Scientist: The target is a type II toxin-antitoxin system toxin of the RelE/ParE family, from Thomasclavelia ramosa, and the binder is a nanobody. Where is the site?

The target sequence: MDLNYKIEYTDSAINDLNHIVSYLSDYGNPMIITNFKNEIKRSLDNIKFFPKSHTIVFNQHGYDYYKLIIKNYIFIYHIDENNCKIIIFRIFHELEDYQNKLGY

The starting nanobody: QVQLVESGGGLVQPGGSLRLSCAASGFTFNIRSMSWVRQAPGEGFEWVSSINFLGFTRDGDSAKGRFTTSRDDAKNTLYLQMSNLQPEDTGVYYCATGYRFTSDGGFTSWGQGTQVTVSS

Predicted structure:
Amino acid sequence: MDLNYKIEYTDSAINDLNHIVSYLSDYGNPMIITNFKNEIKRSLDNIKFFPKSHTIVFNQHGYDYYKLIIKNYIFIYHIDENNCKIIIFRIFHELEDYQNKLGY
Amino acid sequence: QVQLVESGGGLVQPGGSLRLSCAASGFTFNIRSMSWVRQAPGEGFEWVSSINFLGFTRDGDSAKGRFTTSRDDAKNTLYLQMSNLQPEDTGVYYCATGYRFTSDGGFTSWGQGTQVTVSS
């Protein structure tokens, strides 16, 4: 049976993404941003089909939070199964101490 | 060179609706953040909304609940659907872009604007 999870981003994740793209736009080749956009789409399409296949990095407020690596970035997400939504919570660069920034 | 051309403005009655379009050329539209900015007669510029390369939007206080910003990357076009327009919304509406997704006016390229007039 098809699972129709919808991808949503928190306001914080949208801000994280906007800062990343702003940095890449200032100093990057446009192809880098195009490739990033395509990889995001591919990876998020995959987790709609297999939402629990990635590493759980913490649990909070009754949700397991998963780590999805896309290019050099770590997407932290959880699943709202009642509403069939995958919520992108935060996005970090792979070299950031995301556990400390999240309070773990 | 970057070109941004707005259209769709006009005269409407209070409570009415308009859809503005911005045709873009001269840059890679589908990876750029785009914004709407307006200027009322005798006033400074007011940020209306922005949309990033994935289609996520941020709205200024004046736009929340009434205006919807969207983009069509295949047509290199930015849209602003305005509803429940009031006389205070009268002004010239500009399409703008820059290096950052921002509300603070760091825009490097602007269109010529399209006039929106809300009056009975």

Colleague: On a mostly helical face, with a strand alongside. Numbering is sequential along each chain, not an antibody scheme. The structures and all effects on binding here are calculated, not measured.

In the binder's CDR1, N30 makes a backbone hydrogen bond to target K37, while I31 rests against target P30, I33 and T34. In CDR2, N52 hydrogen-bonds to target N18, and F53, L54 and F56 cover a largely nonpolar stretch. Framework D73 forms a salt bridge with target K37, and CDR3 reaches target N18, S22 and D26.

Scientist: Each round mutates the binder, starting from the best design so far. What does F53E+F101N do?

Colleague: Predicted affinity falls, and no reliable pose emerges. Binder F53 lay against target L17, V21, I33 and K37, and F101 against target N18. Both rings give way to polar groups, and a charge among those nonpolar neighbors is probably costly.

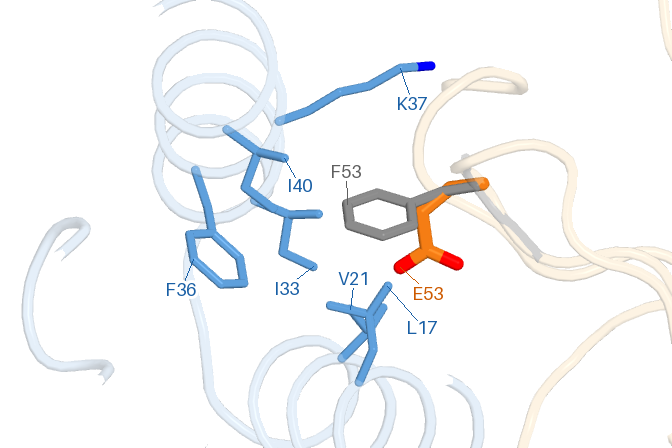
F53E laid onto the earlier pose near target L17, V21, I33 and K37, with the old side chain gray, the new one orange and target residues blue. Throughout, dashed lines are the polar contacts of just the one model drawn; the text counts only contacts that most of the models share.

Scientist: What about L54R+F101Y?

Colleague: The calculation disfavors it and cannot place the binder with confidence. Binder L54 sat against target L17, K37 and I40, so arginine may bring positive charge to a greasy spot beside a lysine. The hydroxyl added at 101 could also contribute.

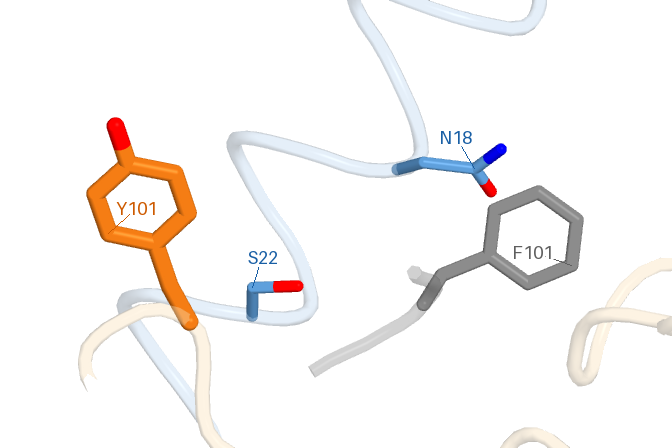
F101Y laid onto the earlier pose, with target N18 and S22.

Scientist: And I31L+F53L?

Colleague: It is inferior by the score. Both side chains stay hydrophobic but change shape, and both previously touched target I33. Altering them together may loosen that shared patch, though the pose is too uncertain to tell.

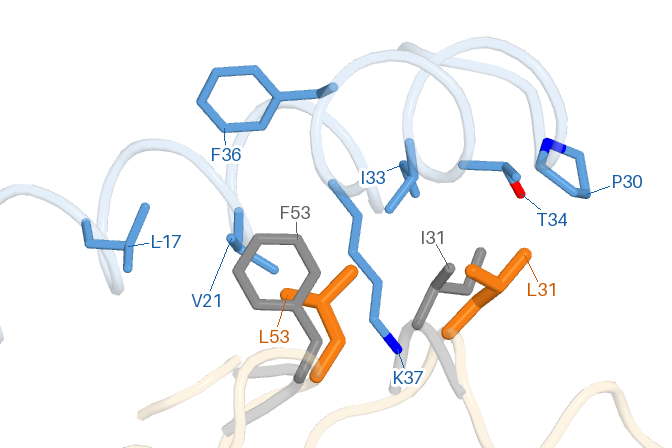
I31L and F53L with target L17, V21, P30, I33 and T34.

Scientist: How does L54A+F56W fare?

Colleague: The modelled interface deteriorates, leaving no dependable pose. Alanine removes most of the side chain that met target L17 and I40, while tryptophan enlarges the ring beside target Y9 and I14. Either could be responsible.

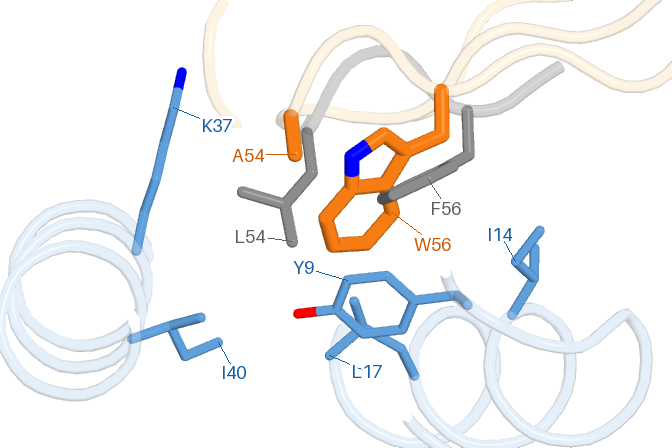
L54A and F56W with target Y9, I14, L17, K37 and I40.

Scientist: What happens with N30Y+Y99D?

Colleague: It is expected to reduce affinity. Binder N30 bonded to target K37 through the backbone, and Y99, in CDR3, only grazed target S22 and S25. The variant adds bulk at one and negative charge at the other, but with its placement unresolved, the contacts offer no explanation.

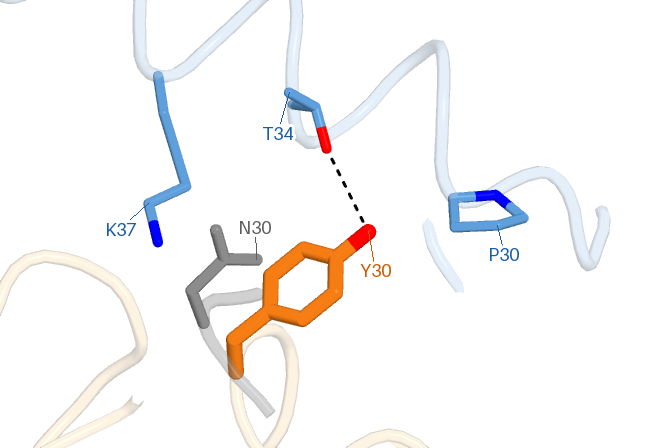
N30Y with target P30, T34 and K37.

Scientist: And I31G+F56W?

Colleague: Predicted affinity falls, without a trustworthy pose. Glycine removes the side chain that met target P30, I33 and T34, and may make CDR1 floppier. Its effect can't be separated from the tryptophan's.

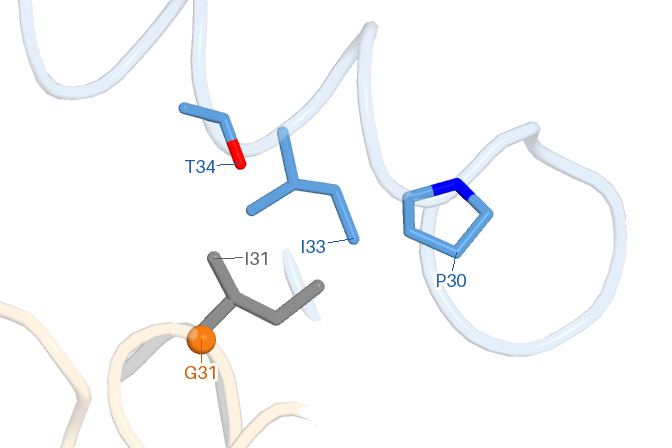
I31G laid onto the earlier pose, with target P30, I33 and T34.

Scientist: What does N30D+I31L give?

Colleague: A design disfavored by the calculation, so the starting sequence still stands. Aspartate near target K37 seems chemically reasonable, while leucine shifts the branch point of the side chain facing target I33. No settled pose shows what either does.

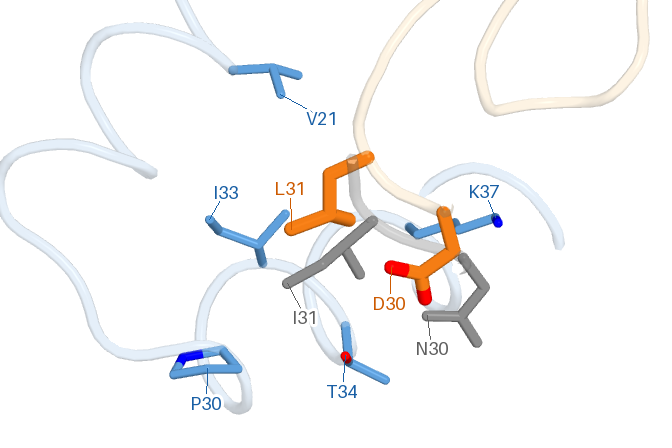
N30D and I31L with target P30, I33, T34 and K37.

Scientist: How about F56W+Y99R?

Colleague: Predicted affinity rises sharply, making this the best design so far. Binder W56 keeps target Y9 and I14 and extends to A13, L17, I88 and I91, while R99 makes no lasting contact. Binder T57 gains a backbone hydrogen bond to target Y9, and F101 shifts toward target S25 and I33. Binder N52 and F101 both lose target N18.

I infer that the larger ring fills a hydrophobic hollow between helix and strand, though it isn't tested alone. Its earlier pairings may have suffered from stripping side chains at 54 and 31.

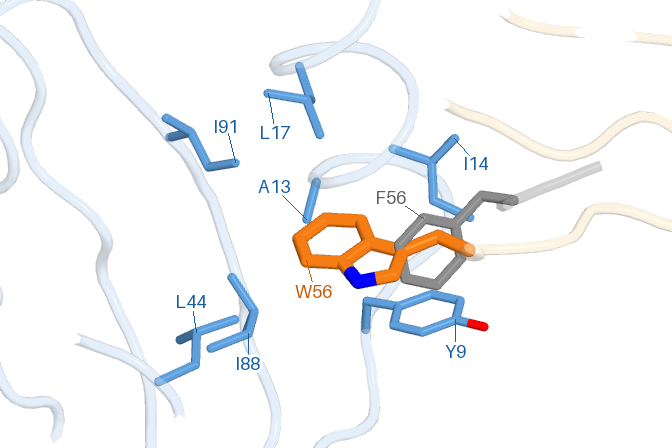
F56W with target Y9, A13, I14, L17, I88 and I91.

Scientist: With those carried forward, what does R58G+F101L do?

Colleague: The modelled interface deteriorates. Binder R58, in CDR2, leaned on target I14 and hydrogen-bonded to N15, and F101 met target V21, S25 and I33. Neither replacement holds a steady contact. Binder F53 also loses target L17 and its bond to K37, and T102 loses target N18, suggesting a wider loosening.

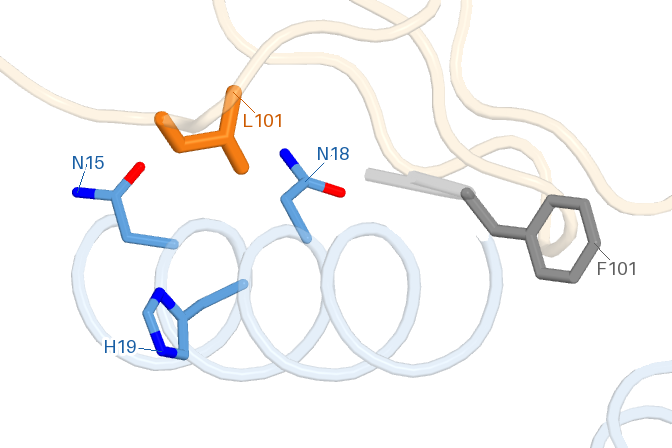
F101L with target N15, N18 and H19, the old binder laid onto the new pose.

Scientist: And N30S+L54W?

Colleague: It is far inferior by the score, with no credible pose. Serine shortens the residue by target K37. Tryptophan may be too large for the space binder L54 occupied among target L17, K37 and I40, but the pair leaves that unproven.

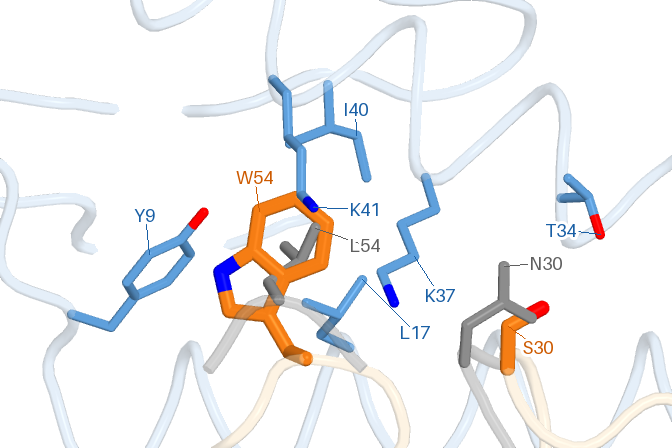
N30S and L54W with target L17, T34, K37 and I40.

Scientist: What about F53L+R58L?

Colleague: The calculation favors it, and it becomes the best design so far. Binder L53 keeps target V21 and K37, including the backbone hydrogen bond, but gives up L17 and I33. Binder L58 loses the bond to target N15 and lies against D11 and I14. Binder N52 regains its hydrogen bond to target N18, and W56 forms one to Y9.

Meanwhile binder T57, R100 and T102 lose their links to target Y9, D26 and N18, respectively. Perhaps the smaller side chains let CDR2 seat better. F53L fared differently alongside I31L, so context seems to matter.

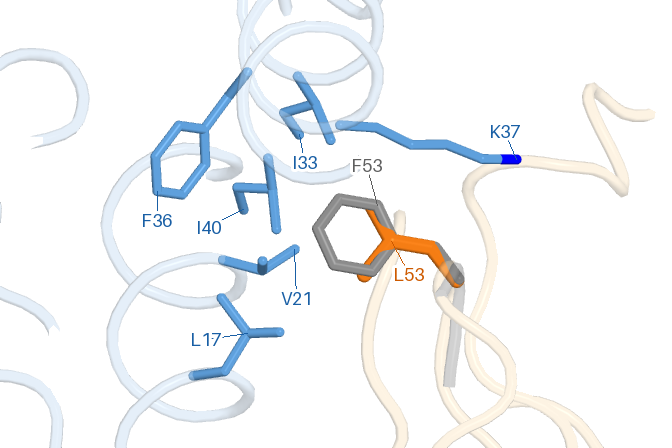
F53L with target L17, V21, I33 and K37.

Scientist: From there, what does L58H+F101Y do?

Colleague: Predicted affinity is essentially unchanged, so neither is kept. Binder H58 loses target I14 and only brushes D11, and W56 loses its hydrogen bond to target Y9. Binder F101 had by now drifted out of steady contact, whereas Y101 reaches target S25, P30 and I33, and L54 regains target K37. Gains and losses may cancel.

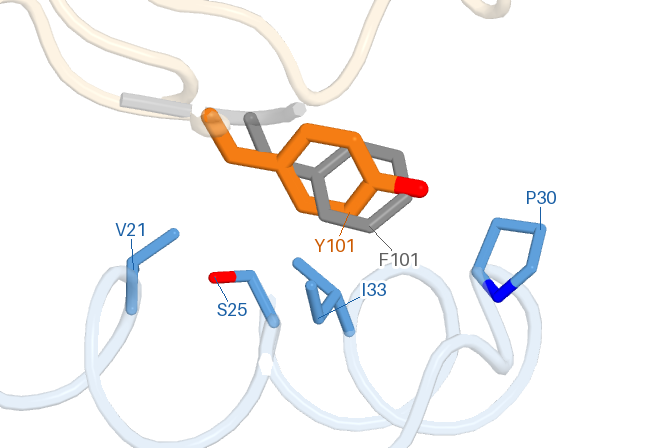
F101Y with target V21, S25, P30 and I33.

Scientist: And N30E+I31Y?

Colleague: It is expected to reduce affinity. Binder E30 loses the backbone hydrogen bond and scarcely reaches target K37. Y31 keeps target P30 and I33 and hydrogen-bonds to T34, while binder L54 and F101 pick up target K37 and H19, respectively. The lost bond may outweigh these additions, with the larger residues displacing CDR1.

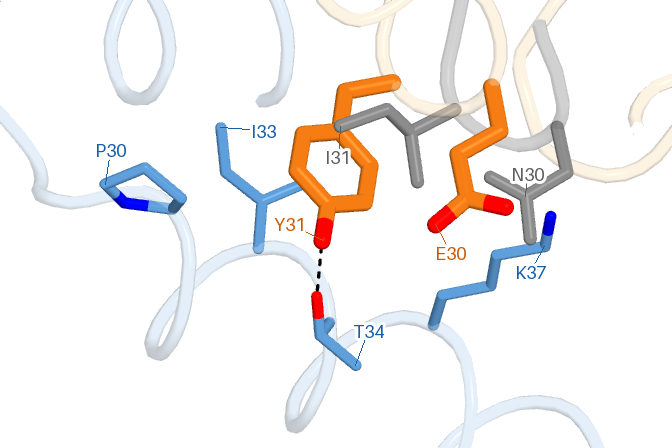
N30E and I31Y with target P30, I33, T34 and K37.

Scientist: How does N30D+F101S fare?

Colleague: It is superior by the score and is now the best design so far. Binder D30 retains the backbone hydrogen bond to target K37, and position 101 has no stable contact before or after, so the contacts don't explain the gain. Aspartate may complement the lysine while keeping asparagine's shape, or shedding an idle ring may help. N30D did not help when paired with I31L in the starting design.

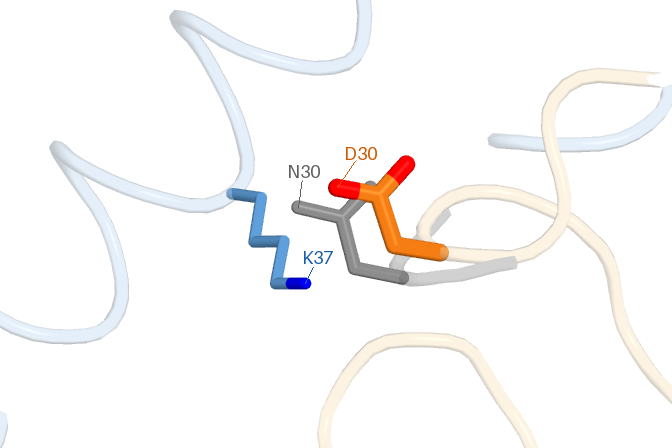
N30D beside target K37.

Scientist: What does T57P+L58F do to that design?

Colleague: The modelled interface deteriorates severely. Binder position 57 only skims target I14 either way, while F58 keeps target D11 but loses I14. That seems little for so large a drop. Proline removes a backbone NH and restricts the chain, so it might strain CDR2 right beside W56.

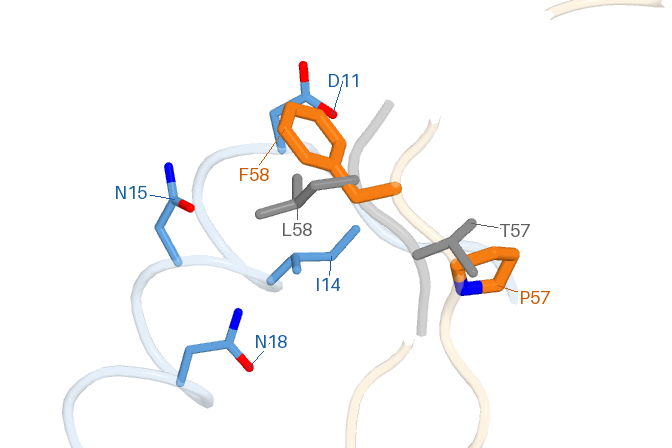
T57P and L58F with target D11, I14, N15 and N18.

Scientist: And R100W+G105P?

Colleague: The score stays about level, and they are not carried forward. Neither CDR3 position had a steady contact. W100 now lies against target N18 and H19 and makes a backbone hydrogen bond to S22, binder R99 gains a salt bridge with target D26, and P105 stays clear. More contacts need not mean higher predicted affinity.

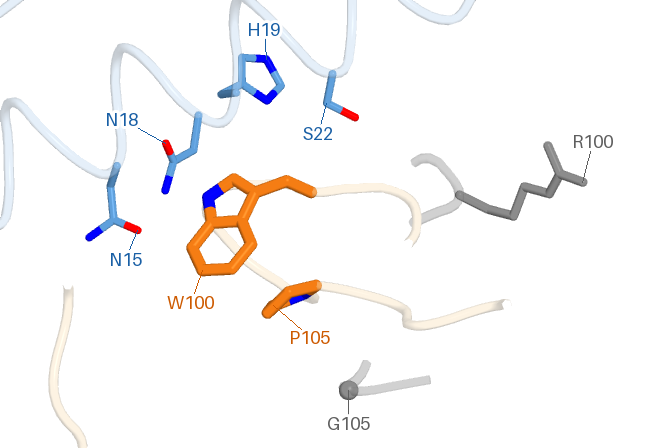
R100W and G105P with target N15, N18, H19 and S22, the old binder laid onto the new pose.

Scientist: What about I31L+T102G?

Colleague: Predicted affinity holds roughly steady, and the best design so far stays. Binder L31 keeps target I33 but loses P30 and T34, while position 102 is out of steady contact with either residue. Leucine appears tolerable in this setting, though the pair brings no advantage.

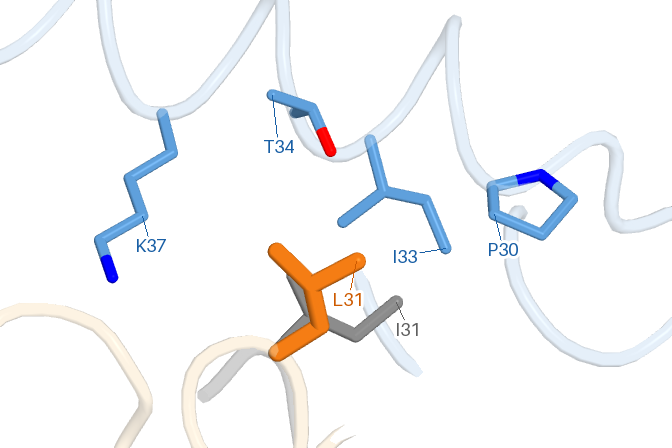
I31L with target P30, I33, T34 and K37.

Scientist: And I31L+N52K?

Colleague: The calculation strongly disfavors it, and no convincing pose remains. Binder N52 hydrogen-bonded to target N18, and lysine puts a long, charged chain in place of that compact amide. Since I31L was tolerated with T102G on the same design, N52K is the likelier cause.

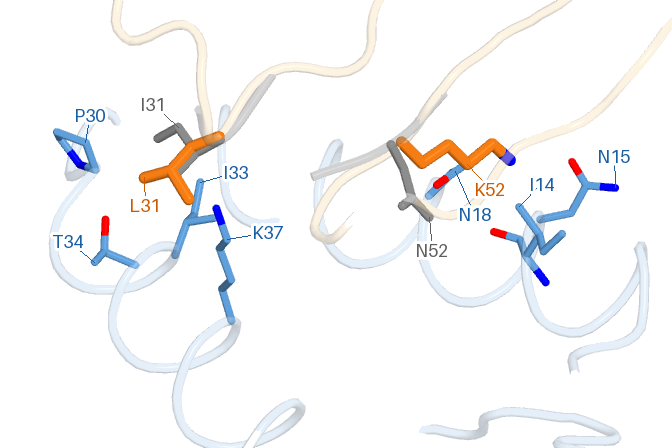
I31L and N52K laid onto the earlier pose, with target N18, P30, I33 and T34.

Scientist: Which design comes out best overall?

Colleague: The one carrying N30D+F53L+F56W+R58L+Y99R+F101S. It is far superior to the start by the score, although its predicted interface is only moderately confident and real binding is unknown.

Its sequence: QVQLVESGGGLVQPGGSLRLSCAASGFTFDIRSMSWVRQAPGEGFEWVSSINLLGWTLDGDSAKGRFTTSRDDAKNTLYLQMSNLQPEDTGVYYCATGRRSTSDGGFTSWGQGTQVTVSS

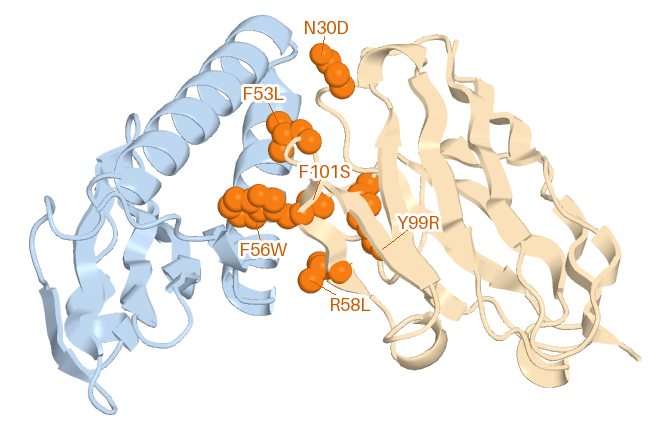
The whole final complex, target pale blue and binder pale orange, with side chains that differ from the start as orange spheres.

Scientist: So what does this target want from a binder?

Colleague: The predictions favor a hydrophobic CDR2 surface with polar anchors beside it. Binder W56 supplies a large aromatic against target Y9, I14, L17 and I91. Medium aliphatic side chains suit the rest: L53 against target V21 and K37, L54 against L17, I40 and K41, and L58 against D11 and I14. In CDR1, isoleucine at 31 covers target P30, I33 and T34.

For anchors, they favor a small amide at binder 52 facing target N18. Around target K37, they favor backbone hydrogen bonds from binder D30 and L53, plus the salt bridge from D73, which is never varied. CDR3 makes no steady contact in this design.

Since every mutation comes paired, the cautions are inferences: avoid charge at binder 53 or 54, shrinking or enlarging 54, glycine at 31 or 58, long or bulky residues at 30, proline at 57 alongside phenylalanine at 58, and lysine at 52.